The starting design is a nanobody (VHH) that sits against a helical face of a bacterial DUF4911 domain-containing protein, using all three CDRs and part of its framework.

Target: MPVPLPTIDDDALVWRRIRVPERDVGFVRGVLEASEGLACMFAEKGGDLMLVSPSSQEQRLDEVIDDLRVELGAIVTERGANGGRKREPSSDGHA

Starting nanobody: DVQLQASGGGSVQAGGSLRLSCVASQNLSIFKLLGWYRQVPGSQRERVALIYKSFPFYAGSVEGRFTISRDNAKNSIYLQMNNLKPEDSAVYYCRAVRGVGYWGQGTQVTVSS

Predicted starting complex, target first:
């Protein structure tokens, strides 16, 4: 749902909501702490995590999530609205 | 594909120590996520320790007693196991992850009381 404002430029944030076993939340936190500049983590109850990252780090974030999917059975339950990488007028506006 | 070969298992009395080693057939440095698992017959594999880059993480049952480490120059992953208990008896498997997971062949650890 585009209730959040549309992406205004390529430096917008991306986010991924993932679910991991609750006992593994500490591991995910440690991975992000070892991955300087990658993402901020917001933990909900029951291993429901929101990872928020600059769009410039999106590929790195997804690589980490892939490893978490493989190793922890992490499930991506929601992805951010940044799927469109249209370099629209906002990047022109920053020229 | 990477081949992983675990060794260093054996029999030890409770309170003793063992060091497990796992040698990778190719450059270990391309794997950021490595680990050790264990399995008792009739049960699922249980995670014992993971290491992401240089950050270790342990199952609660082994924290303070086990230490995971890696030596990229020797293409090796280690598990130092101290103060072993009979419930640590299992086949131990090393693991490397990069998009897909790879398992080593197991090494038996037997702890007698």
């Amino acid at each position: 749902m585009p209730v959040p404002l549309p992406t205004i430029d390529d430096d917008a944030l991306v986010w991924r909501r993932i679910r991991v076993p609750e006992r593994d939340v500490g591991f995910v936190r440690g991975v992000l702490e070892a991955s300087e500049g990658l993402a901020c983590m917001f933990a909900e109850k029951g291993g429901d995590l929101m990872l928020v990252s600059p769009s410039s780090q999106e590929q790195r974030l997804d690589e980490v999530i892939d490893d978490l999917r493989v190793e922890l059975g992490a499930i991506v339950t929601e992805r951010g609205a940044n799927g469109g990488r249209k370099r629209e007028p906002s990047s022109d506006g920053h020229a | 594909d990477v081949q992983l070969q675990a060794s260093g298992g054996g029999s030890v009395q409770a309170g003793g120590s063992l060091r497990l080693s796992c040698v990778a057939s190719q450059n270990l440095s391309i794997f950021k996520l490595l680990g050790w698992y264990r399995q008792v017959p009739g049960s699922q594999r249980e995670r014992v320790a993971l290491i992401y880059k240089s950050f270790p993480f342990y199952a609660g049952s082994v924290e303070g007693r086990f230490t995971i480490s890696r030596d990229n120059a020797k293409n090796s992953i280690y598990l130092q196991m101290n103060n072993l208990k009979p419930e640590d008896s299992a086949v131990y498997y090393c693991r490397a992850v990069r998009g897909v997971g790879y398992w080593g062949q197991g090494t038996q650890v037997t702890v007698s009381s």

Numbering is sequential along each chain, not by an antibody scheme, and all mutations are in the binder. Target Glu71 takes a salt bridge from binder Arg95 and a hydrogen bond from binder Tyr37. CDR2 covers the nonpolar target residues Phe27, Val31 and Ala34, while binder Arg47 pairs with target Asp24.

All structures and binding changes here are computed, not measured. Each variant is compared with the template, meaning the best design so far.

## Variant 1: positions 52 and 99

Mutating Tyr52 to Phe and Gly99 to Ser is predicted to impair binding. Phe52 keeps target Val31 and adds target Phe27 and Ala34, and Ser99 retains the backbone hydrogen bond to target Asp67. Binder Arg47, however, loses its hydrogen bond to the target Glu71 backbone. Neither mutation can be blamed alone.

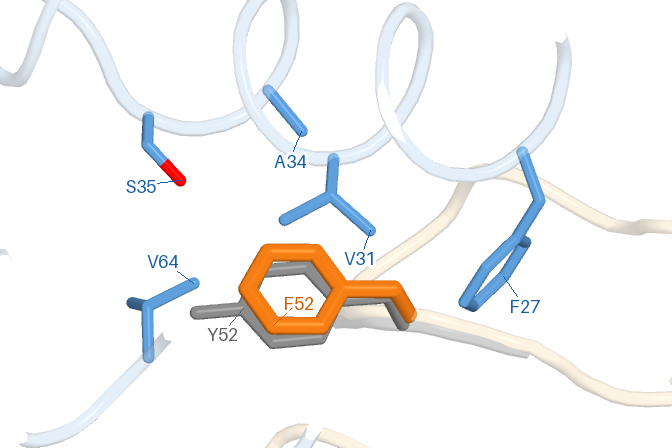
Tyr52 to Phe, with the old side chain gray, the new one orange and target residues, including Phe27, Val31 and Ala34, blue. Here and below, any dashes link polar atoms that lie close in one sampled model; the discussion ignores those that don't recur across predictions.

## Variant 2: position 99

Gly99 to Tyr scores below the template. The backbone hydrogen bond to target Asp67 disappears, and the ring only grazes target Asp67 and Val70, apparently too little to compensate.

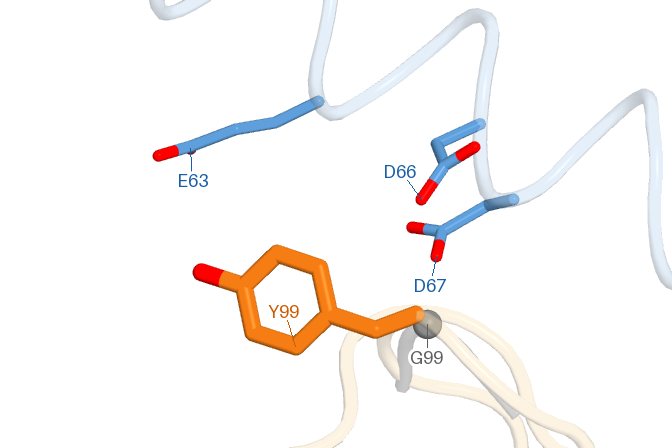
Gly99 to Tyr near target Glu63, Asp66 and Asp67.

## Variant 3: positions 53 and 57

Lys53 to Leu with Phe57 to Leu is predicted to stabilize the complex. Lys53 hydrogen-bonds to the target Ala34 backbone but sits near the like-charged target Arg60. Leucine instead makes a nonpolar contact with that alanine, plausibly relieving repulsion. Leu57 keeps the contact with target Phe27, and its share of the gain is unknown. Both mutations enter the template.

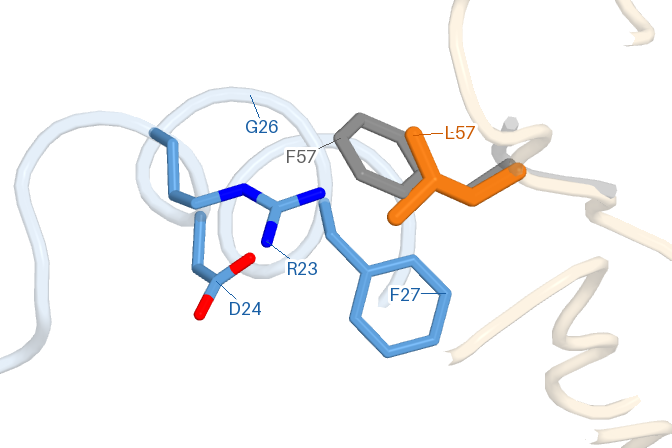
Phe57 to Leu near target Arg23, Asp24 and Phe27.

## Variant 4: position 33

Leu33 to Tyr brings a large predicted loss. Tyrosine adds a hydrogen bond to target Glu71 but gives up target Phe27, and binder Val97 loses target Asp67 and Val70. The larger ring may disturb the surrounding packing more than new polar contacts can repay.

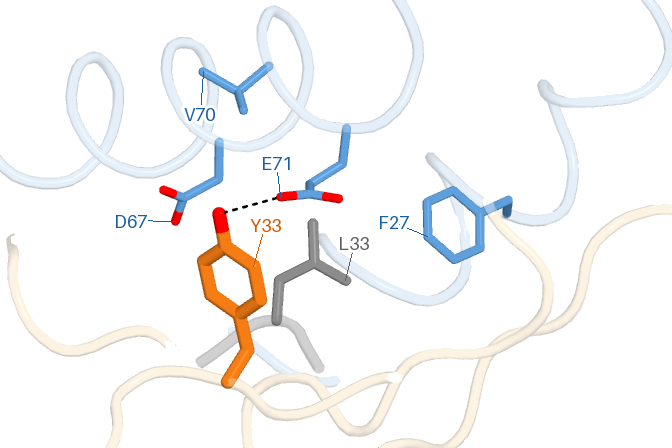
Leu33 to Tyr among target Phe27, Asp67, Val70 and Glu71.

## Variant 5: position 55

With Phe55 to Met, the modelled interaction gets weaker. In the current template the ring touches target Phe27 and Gly30, whereas methionine reaches only the glycine. A flat ring probably covers this stretch of helix better than a flexible chain.

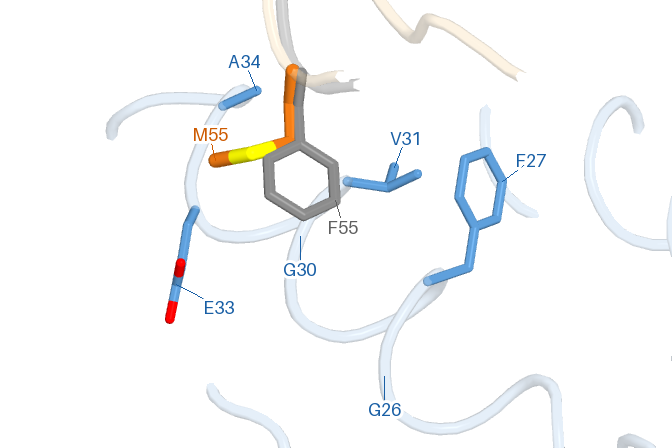
Phe55 to Met near target Phe27, Gly30 and Ala34.

## Variant 6: position 95

Arg95 to Thr is predicted to destabilize the complex severely. Arginine lies against target Glu71 and forms a salt bridge that short, neutral threonine cannot make. That is the likely cause, though the variant cannot be placed reliably on the target.

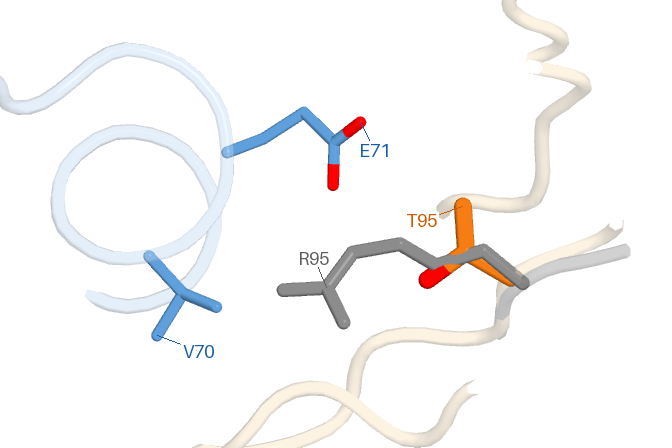
Arg95 to Thr near target Val70 and Glu71.

## Variant 7: positions 52 and 95

Tyr52 to Met plus Arg95 to Gln scores far below the template. The pair removes both a ring touching target Phe27 and Val31 and the charge paired with target Glu71. No dependable binding geometry emerges, and either mutation could be responsible.

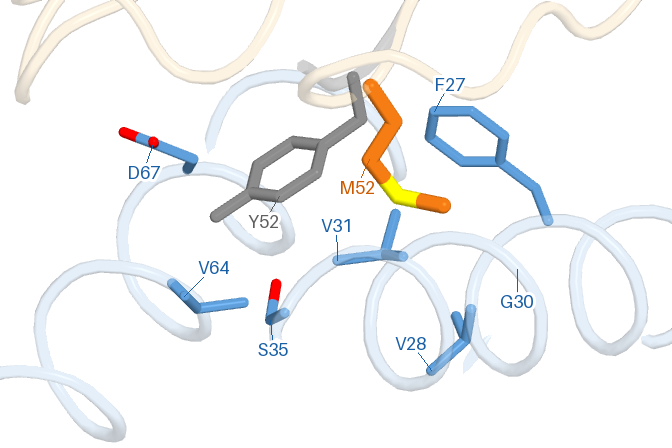
Tyr52 to Met, laid onto the template's pose, near target Phe27, Val31 and Asp67.

## Variant 8: positions 32 and 55

Combining Lys32 to Trp with Phe55 to Asn gives a large predicted loss. Lys32 has no steady partner in the template, while Phe55 covers target Phe27 and Gly30. Losing that cover may matter, but so may the bulky tryptophan, and the new contacts are too uncertain to read.

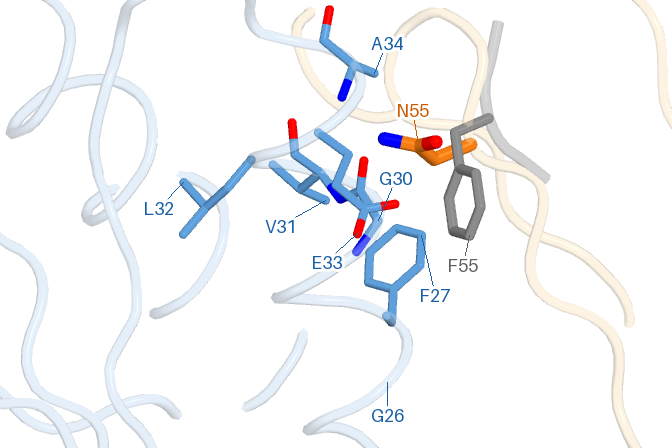
Phe55 to Asn, laid onto the template's pose, near target Phe27, Gly30 and Ala34.

## Variant 9: positions 95 and 99

Arg95 to Ala with Gly99 to Lys is predicted to impair binding greatly. Alanine cannot pair with target Glu71, and lysine may disrupt the backbone hydrogen bond to target Asp67. Both are inferences, since the modelled complex is unreliable.

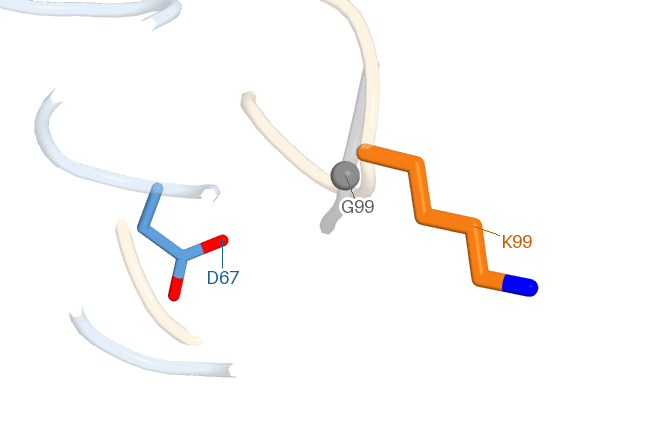
Gly99 to Lys near target Asp67.

## Variant 10: positions 33 and 97

Leu33 to Arg and Val97 to His together weaken the modelled interaction. Arg33 forms salt bridges with target Asp67 and Glu71, but the nanobody shifts. His97 lacks valine's contacts with target Asp67 and Val70, and binder Tyr37 lets go of target Glu71. Extra charge pairs seem not to offset the lost fit.

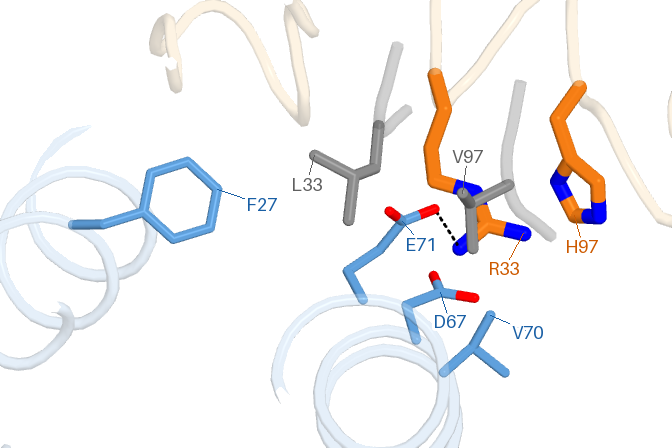
Leu33 to Arg and Val97 to His near target Phe27, Asp67, Val70 and Glu71.

## Variant 11: position 52

Tyr52 to Val scores far below the template, and its placement on the target is uncertain. Short, branched valine probably cannot fill the ring's space against target Phe27 and Val31. As a single mutation, it shows that Tyr52 matters in its own right.

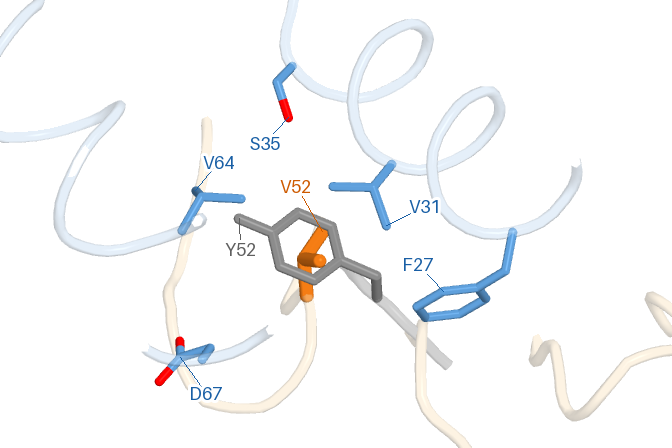
Tyr52 to Val near target Phe27, Val31 and Asp67.

## Variant 12: position 50

Leu50 to Arg is predicted to improve binding. Arginine's long stem keeps leucine's contacts with target Phe27 and Glu71, while its tip adds a salt bridge to that glutamate, a plausible source of the gain. Binder Arg47 also pairs with target Glu71, and binder Gly99 moves its backbone hydrogen bond from target Asp67 to target Arg69. Arg50 joins the template.

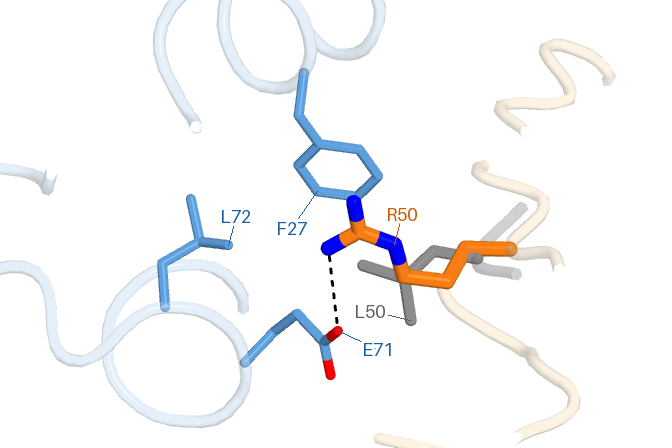
Leu50 to Arg near target Phe27, Glu71 and Leu72.

## Variant 13: positions 52 and 99

With Tyr52 to Met and Gly99 to Tyr, the modelled interaction gets much weaker. The ring against target Val31 is gone, as is the glycine bonded to target Arg69. No trustworthy arrangement remains to show what replaces those contacts.

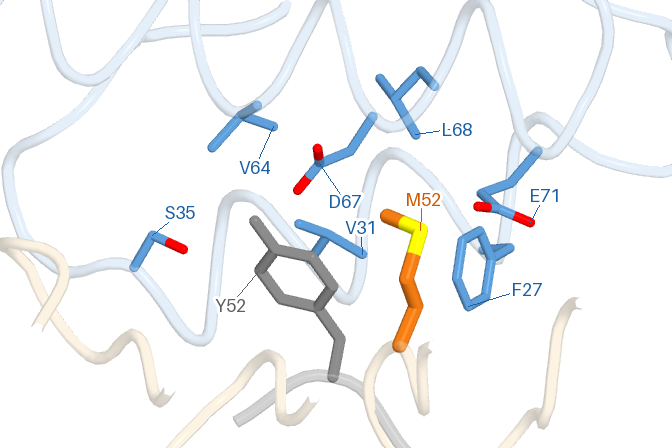
Tyr52 to Met near target Phe27, Val31 and Asp67.

## Variant 14: position 100

Val100 to Arg yields a predicted gain. Either side chain only brushes target Val70. Elsewhere, binder Phe55 gains target Ala34 while binder Val97 loses target Asp67, so the contacts offer no clear explanation. Longer-range attraction to this acidic face is one possibility. Arg100 is carried forward.

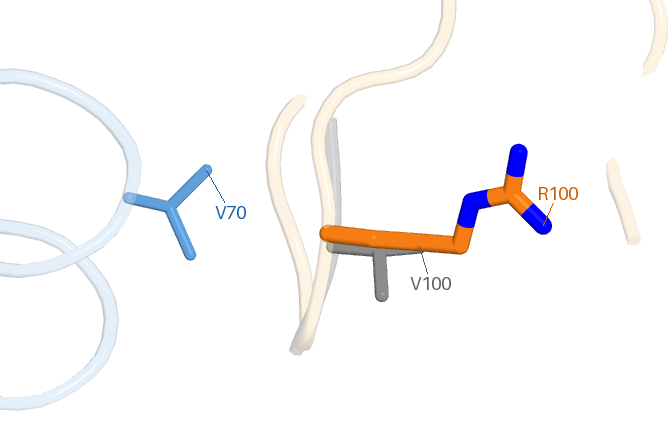
Val100 to Arg near target Val70.

## Variant 15: position 55

Phe55 to Tyr leaves predicted binding essentially unchanged. Both rings rest on target Gly30 and Ala34, and the hydroxyl appears to add nothing. The template keeps Phe55.

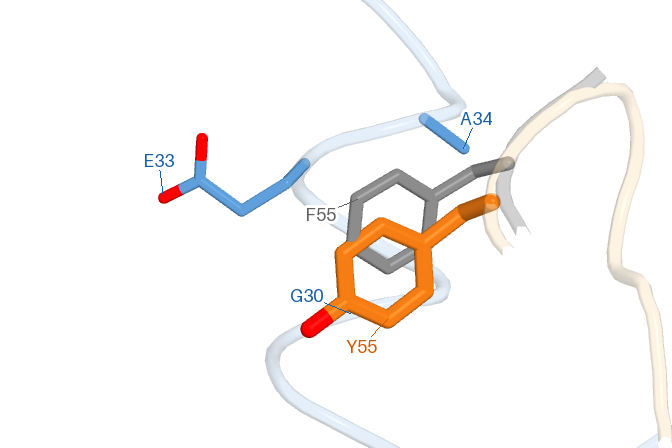
Phe55 to Tyr near target Gly30, Glu33 and Ala34.

## Variant 16: positions 50 and 55

Arg50 to Val with Phe55 to His scores above the template. Val50 keeps target Phe27 but gives up the salt bridge to target Glu71, and His55 retains only target Ala34. Meanwhile, binder Arg47 settles against target Phe27 and Glu71, perhaps using room freed by valine, and binder Lys32 switches its salt bridge from target Glu63 to target Asp67. The credit cannot be divided, and both mutations are kept.

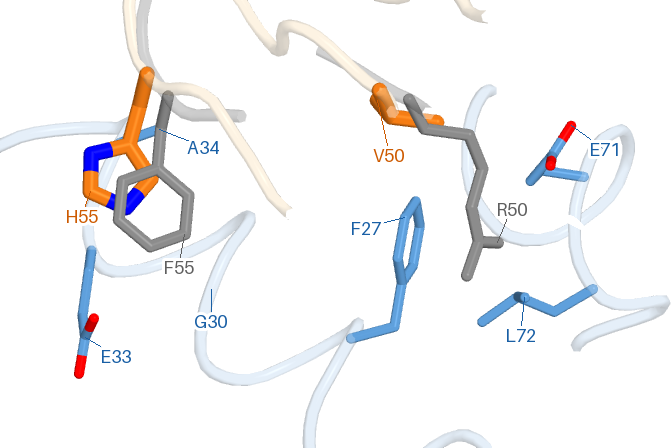
Arg50 to Val and Phe55 to His near target Phe27, Ala34 and Glu71.

## Variant 17: positions 55 and 99

His55 to Ser plus Gly99 to Lys is predicted to destabilize the complex greatly. Serine still touches target Ala34, but binder Tyr52 no longer does. Lys99 loses the backbone hydrogen bond to target Arg69 and merely skims target Asp66 and Val70, forming no salt bridge.

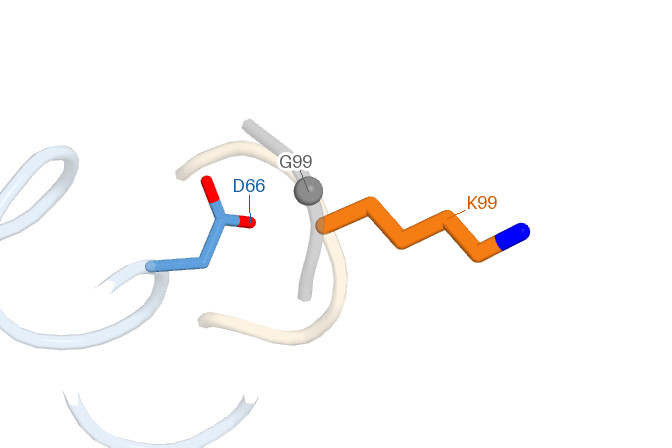
Gly99 to Lys near target Asp66.

## Variant 18: position 99

Gly99 to Val causes a large predicted loss. The hydrogen bond to target Arg69 goes, as does the one from binder Arg95 to the target Val70 backbone, and valine makes little contact in return. Glycine may permit a close approach or loop shape that side chains hinder.

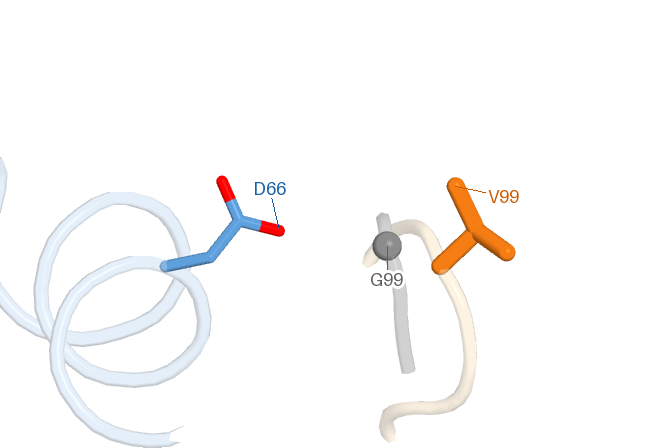
Gly99 to Val near target Asp66.

## Variant 19: positions 55 and 99

His55 to Thr with Gly99 to Met is predicted to impair binding. Threonine keeps target Ala34, but Met99 trades the hydrogen bond to target Arg69 for glancing contact with target Asp66 and Val70. This fits a preference for glycine, although losing the histidine ring may contribute.

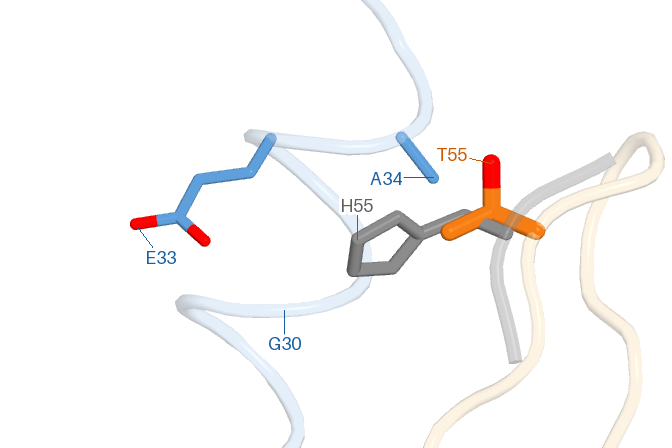
His55 to Thr near target Gly30, Glu33 and Ala34.

## The resulting design

Variant 16 is the best overall, with predicted binding far stronger than the starting nanobody's. It carries Leu50 to Val, Lys53 to Leu, Phe55 to His, Phe57 to Leu and Val100 to Arg.

Final nanobody: DVQLQASGGGSVQAGGSLRLSCVASQNLSIFKLLGWYRQVPGSQRERVAVIYLSHPLYAGSVEGRFTISRDNAKNSIYLQMNNLKPEDSAVYYCRAVRGRGYWGQGTQVTVSS

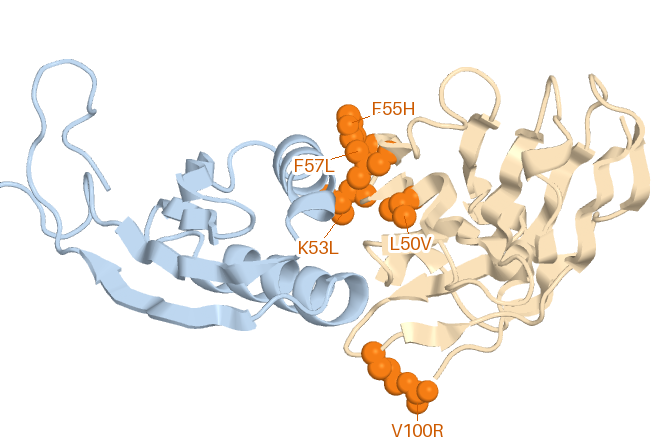
The final complex, with the target pale blue, the binder pale orange and side chains that differ from the start as orange spheres.

On the target's acidic patch, the predictions favor surrounding Glu71 with binder Arg95, Arg47 and Tyr37, though only Arg95 is tested by mutation. Beside them they favor compact nonpolar side chains at binder positions 33 and 97, glycine at 99 for a backbone hydrogen bond, and arginine at the peripheral position 100.

Over target Phe27, Gly30, Val31 and Ala34, they favor binder Tyr52 and a ring at 55, whether Phe, Tyr or His. Leucines at 53 and 57 are favored as a pair, and position 50 accepts quite different side chains that all touch target Phe27. They argue against replacing binder Arg95, Tyr52 or Gly99, and against gaining polar contacts at binder position 33 at the cost of the packing around it.